Mutational study of a nanobody against a Brachybacterium polyketide cyclase family protein

The target was a Brachybacterium protein annotated as polyketide cyclase / dehydrase and lipid transport, or possibly one domain of it.

Target sequence: MSTQEIRLTQHVAASVEDVWAILTDIAHADENLSGIEAVELLTPGPYSVGFRWRETRRMMGMSATEEIEVTALEPLRRSEVTARNGEVTYHTVHSLVEKPGGTDLVMEFGMEMPAKRGITRLMNAAMAKVGFSATRKVMEQDLQDLAAAAELRHG

Starting nanobody, numbered sequentially along the chain: EVQLQASGGGLVQPGGSLRLSCAASGITDGALLMSWYRQAPGKQREVVATINILGDTYYQDSVEGRFTISRDMAKNTVYLQMNSLKPEDTAVYFCNAVVLLYFIRGYWGQGTQVTVSS

Backbone model:
């Protein structure tokens, strides 16, 4: 069981192509997503496996910067990105599902820790107590912002 | 910004005691986990003890019964009481805090040297 898993779905009134274009436009992510303060591209070229950027967010009066890398990609269908901070690896998956009237954008977030006997129990108990409510709210806002940007592109 | 300041290291004879402290600043909701790690020359950094936000603890086998981790929630400070010190406890000790901001993140403090020798 992983207490660090979140899955959210946002219906977007736009084609999979328009949603994908916004989702992968990292260079303008700070314009499209209200939660992103700054973006620094670290690799040249297109959004592809190995593409990396540094992303800064301000949350609750604190700024945090993450280096993010595309680790798996199925164009127009699925994108997996990974962030690492010390020994913790965070995975975020966006999936696009074509629906009547638009696209469902599914966002999944989780974390992995290397095996440290005993510590995983302590982390799981801590996460069960505090939950992911703040992270979920940020993810909800990101999805709303992506949807809005994709819908503007469509219309 | 989260910052960790570790202190309390030093030189001590075998059988002696030291108390390490690590104050975390920039944490508004308390750390999910606070840990002490150590690294001896030529070895990988290894966990020594961990305490979570609920007060649950974990100890490496080699220190259990000799070391005690504790914390002051109001100060976001973790302590490591090290008793019955042995030469094999000689290492640089580092504190680590795992916090929930947007993602769950770990932060490291600067190391403090503990030397156990006659």

All structures and effects on binding described here were computed predictions, not measurements.

1. With L54Q in CDR2 and F103N in CDR3, the nanobody ranked about level with the start. Q54 hydrogen-bonded to the backbone of target A125, where leucine had only packed. N103 gave up target F109, stayed against Y90 and hydrogen-bonded to E66. The polar gains may have offset the lost hydrophobic contact, and the starting sequence remained the working design.

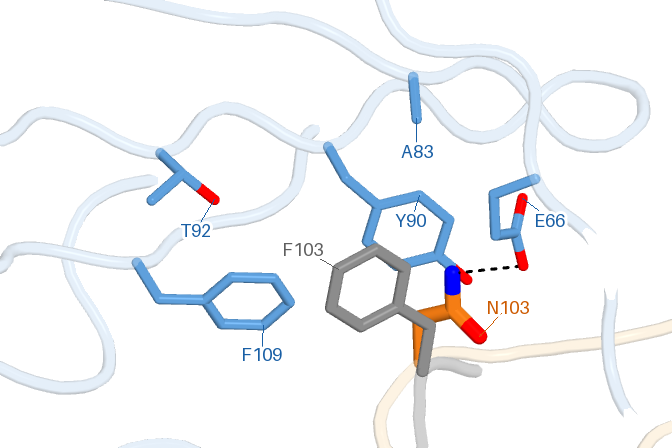
F103N beside target E66, Y90 and F109, with the old side chain gray, the new one orange and target residues blue. In every panel, a dashed line is a polar contact in that particular model; the text goes by what most predictions agree on, which may be fewer bonds.

2. The CDR3 mutations F103R and G106N ranked far higher and were carried forward. Arginine kept the phenylalanine's contact with target Y90 and formed a salt bridge with E66, despite the positive R57 nearby. Nanobody position 106 only grazed the target before and after, while Y102 reached target F109 and L101 gained a backbone hydrogen bond to target T135. The charge pairing plausibly helped, although neither mutation was tested alone.

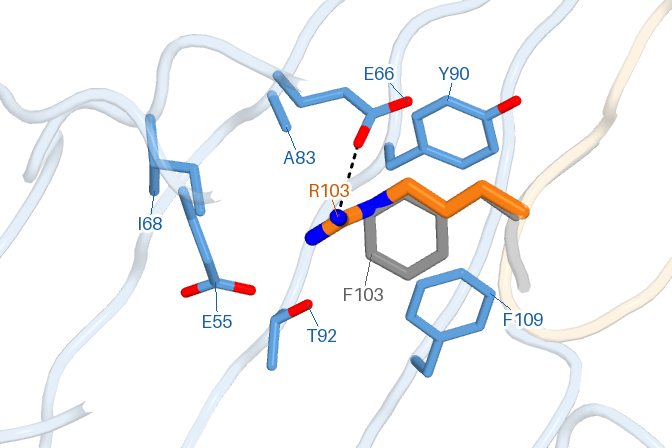
F103R among target E55, E66, Y90 and F109.

3. Predicted affinity fell sharply with L101F and Y102I in CDR3, and the pair was discarded. F101 moved from target M60 toward M62, S63 and A64, losing the backbone hydrogen bonding to T135. The shorter I102 still met target R57 and V138 but no longer reached M59 or F109. Either loss could have loosened the loop.

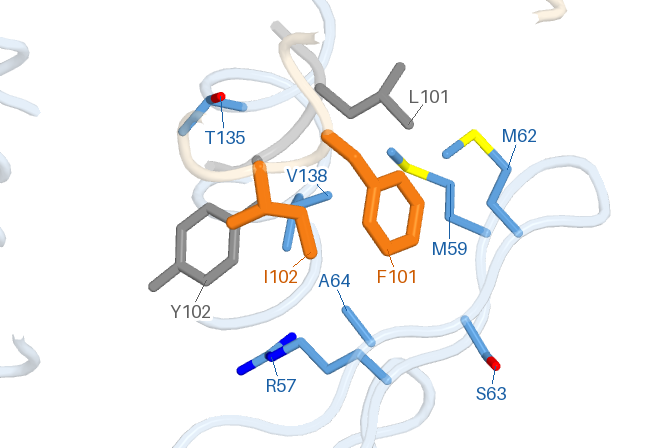
Y102I and L101F near target R57, M59, M62, T135 and V138.

4. T57V in CDR2, with L100M and I104L in CDR3, scored above the working design and replaced it. Nanobody L100 had lain against target F132 alone, whereas the longer, flexible methionine also reached M111 and M127. L104 kept target M111 and traded V88 for M123, while nanobody position 57 stayed peripheral. A closer fit to this methionine-rich surface was a likely reason, but no single mutation could be credited.

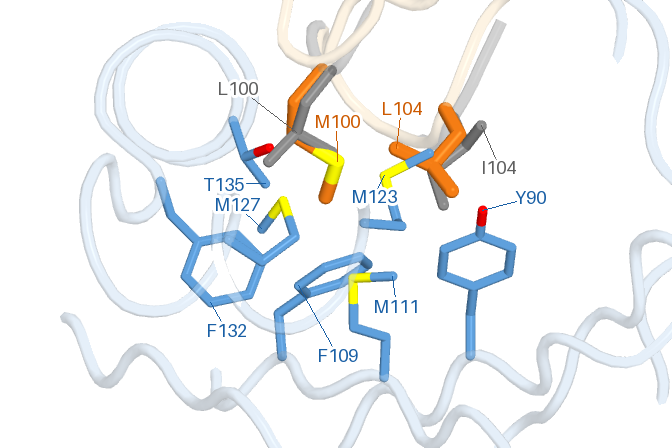
I104L and L100M with target Y90, M111, M123, M127 and F132.

5. Together, D56E in CDR2 and R105E in CDR3 were expected to enhance affinity, and both entered the working design. E56 largely withdrew from target L122. E105 stayed against target A64 but replaced a salt bridge to E66 with a close approach of like charges. These local changes did not explain the gain, which may have come from new contacts of nanobody V2, V99 and L101 with target M62.

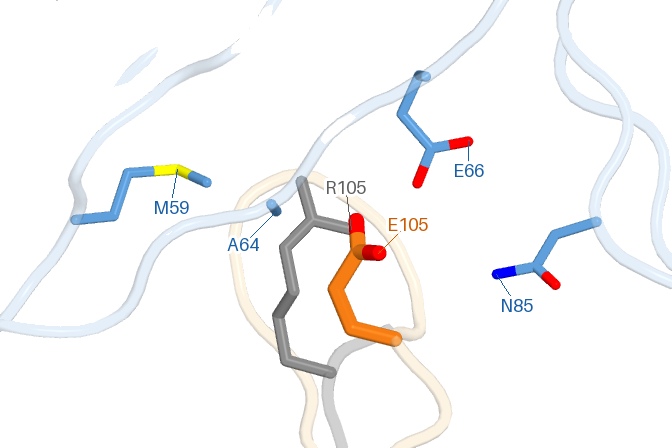
R105E beside target M59, A64, E66 and N85.

6. A variant carrying L32Y in CDR1 and L104F in CDR3 ranked far worse and was dropped. Y32 retained target A126, M127 and V130 and added a hydrogen bond to the G131 backbone. F104 added packing against target Y90 and M127, but nanobody M100 lost its own contact with M127. The rings may have crowded a surface that the leucines already fitted.

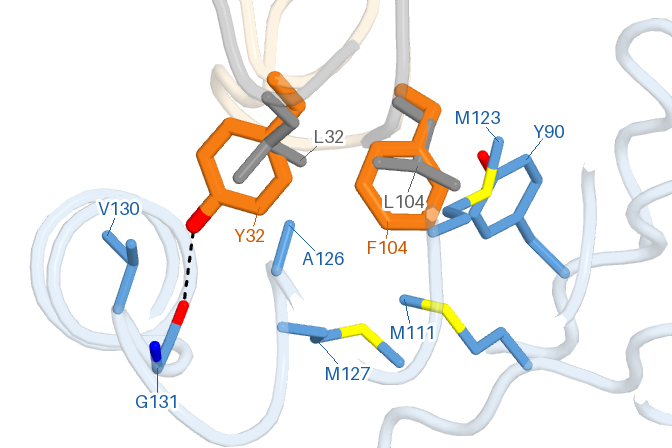
L104F and L32Y against target Y90, M123, M127, V130 and G131.

7. D29G in CDR1 and L101F in CDR3 left predicted affinity essentially unchanged and were not kept. The aspartate had merely brushed target M60, and glycine made no lasting contact. F101 held on to target M59 but exchanged M62 and the T135 hydrogen bond for R57, R58, S63 and A64. This tolerance pointed to Y102I as the costlier mutation in trial 3, though the background had since changed.

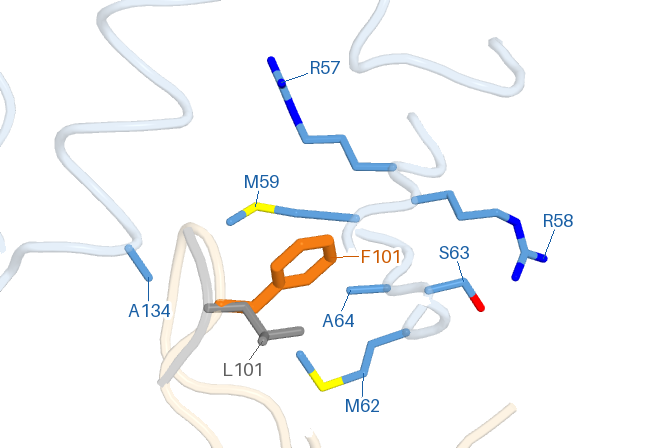
L101F near target R57, R58, M59, S63 and A64.

8. The CDR1 pair D29F and L32V scored on a par with the working design, which stayed in place. F29 settled against target M60 and M62, where aspartate had offered little. The smaller V32 kept target M127 but fell short of A126 and V130. A gain at one position may have cancelled a loss at the other.

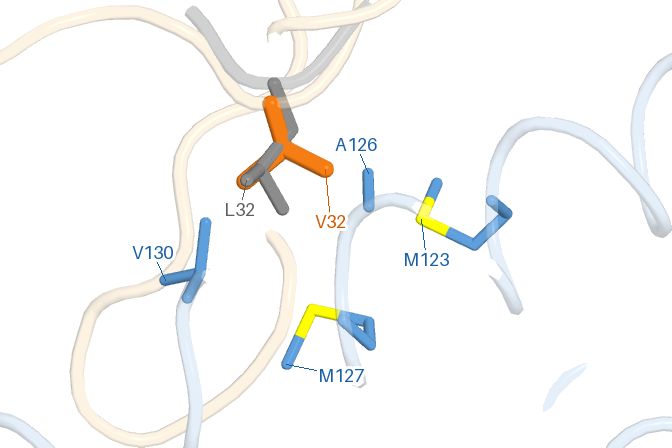
L32V facing target M123, A126, M127 and V130.

9. After the CDR3 mutations V98I and L104M, the design ranked far lower, so neither was retained. I98 touched target M123 as valine had. M104 kept its backbone hydrogen bonds but shifted from target M111 to M127, and nanobody Y102, R103 and Y107 lost contacts with target F109, A83 and S63, respectively. Small changes of shape seemed to have unsettled much of the loop.

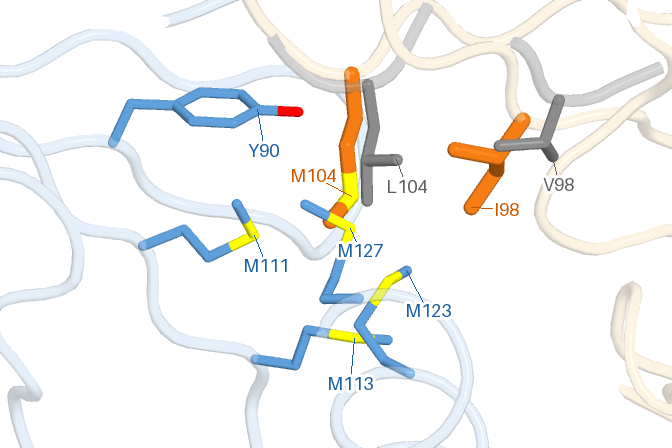
L104M and V98I with target Y90, M111, M123 and M127.

10. L32I in CDR1 and L101R in CDR3 were expected to reduce affinity greatly and were set aside. I32 swapped target A126 for M123. R101 preserved the backbone hydrogen bond to target T135 but abandoned M59 and M62, suggesting that a charged side chain suited these methionines poorly. Nanobody R103 recovered its salt bridge to target E66, which had lapsed in the working design, but this did not rescue the variant.

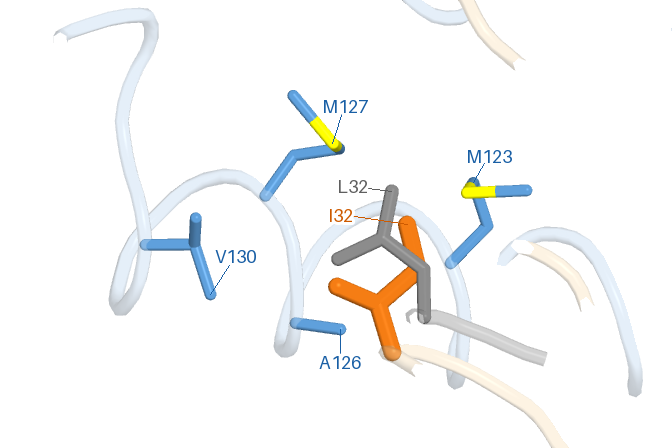
L32I beside target M123, A126, M127 and V130.

11. Combining L33F in CDR1 with R103M in CDR3 gave a variant that scored below the working design and was not adopted. F33 kept target M123 but lost L122. M103 met the same target residues as arginine: E66, A83, Y90 and F109. The cost could have come from the lost helix contact or from removing a positive charge beside target E66.

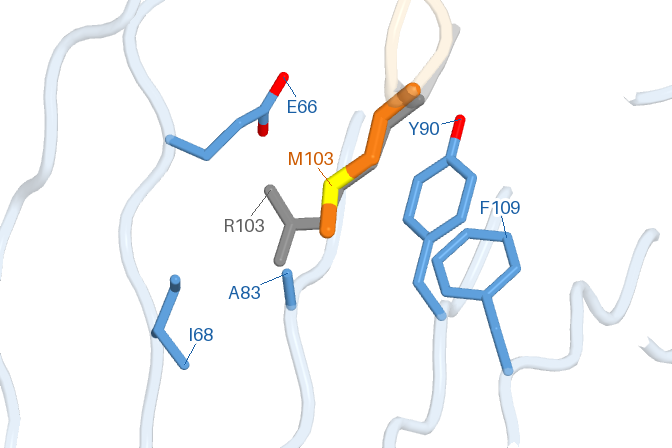
R103M among target E66, A83, Y90 and F109.

12. With L33R in CDR1 and R103E in CDR3, predicted affinity fell steeply, and the working design stood. The variant could not be placed reliably on the target, so its contacts were unknown. In the earlier geometry, R33 would have brought a charge against hydrophobic target L122 and M123, and E103 would have faced the negative target E66. Both were plausible liabilities.

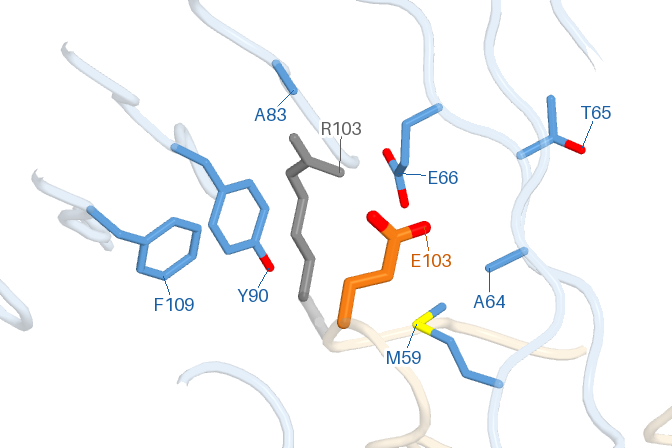
R103E, with the variant laid onto the earlier design's pose, near target E66, A83, Y90 and F109.

13. The mutations D29S in CDR1 and I53V in CDR2 made no appreciable difference to the ranking and were left out. S29 rested on target M60, which aspartate had only skimmed, while V53 kept target A126 and released V130. Position 29 had now accepted glycine, phenylalanine and serine, as might be expected at the rim of an interface.

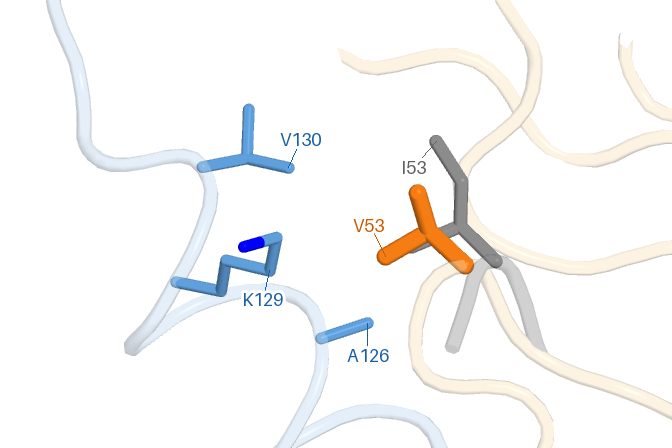
I53V next to target A126, K129 and V130.

14. Pairing L33F in CDR1 with L54I in CDR2 ranked far worse, and neither was carried forward. F33 again lost target L122, and the β-branched I54 kept target K129 but lost A125. Both mutations thus thinned the packing along the same target helix. The recurrence of L33F in poorer variants cast suspicion on it, although it was never isolated.

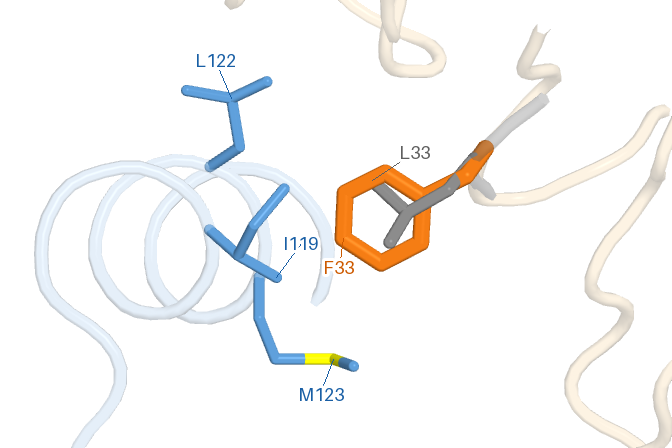
L33F facing target I119, L122 and M123.

15. I51V in CDR2 and V99L in CDR3 scored far below the working design and were rejected. Their own contacts offered no explanation: residue 51 still only grazed target L122, and residue 99 still lay against target M62. The damage may have been indirect, since nanobody Y58 lost target L122, Y102 lost target M59, and L101 lost its hydrogen bond to target T135.

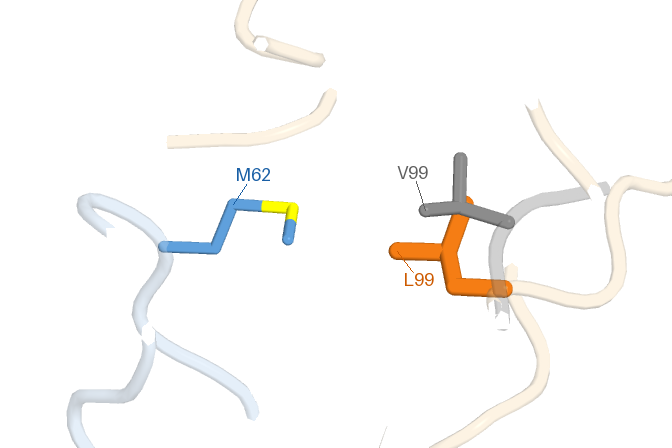
V99L beside target M62.

The best design overall emerged from trial 5 and carried D56E, T57V, L100M, F103R, I104L, R105E and G106N. It ranked far better than the start, and its interface was predicted with confidence.

Final nanobody: EVQLQASGGGLVQPGGSLRLSCAASGITDGALLMSWYRQAPGKQREVVATINILGEVYYQDSVEGRFTISRDMAKNTVYLQMNSLKPEDTAVYFCNAVVMLYRLENYWGQGTQVTVSS

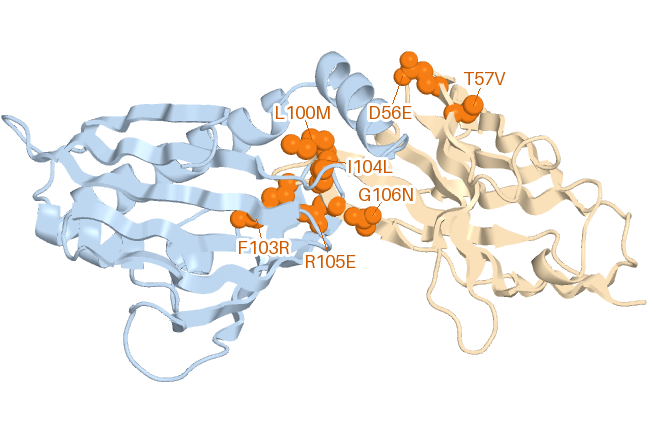
The final complex, with the target pale blue, the nanobody pale orange and side chains that differ from the start as orange spheres.

The predictions favored a binder that covered the target's methionine-rich surface with closely fitted hydrophobic side chains. Nanobody L32, L33, I53, L54 and Y58 lined the target helix from I119 to V130, with N52 hydrogen-bonded to its backbone. In CDR3, the favored combination was a flexible methionine at 100, a hydrophobic leucine or phenylalanine at 101, a tyrosine at 102 spanning target M59 and F109, an arginine at 103 beside target E66 and Y90, and a leucine at 104 against target M111 and M123. Backbone hydrogen bonds tied this loop to target N85, Y90 and T135. Nanobody position 29 was permissive, and position 105 did not need a salt bridge.

The changes to avoid, each inferred from paired mutations, were aromatic rings at nanobody positions 32, 33 and 104, arginine at 33 or 101, a shorter side chain at 102 and loss of the positive charge at 103. Even conservative pairs that enlarged V98 or V99 fared much worse, so the predictions favored keeping both valines and the fit of the loop around them.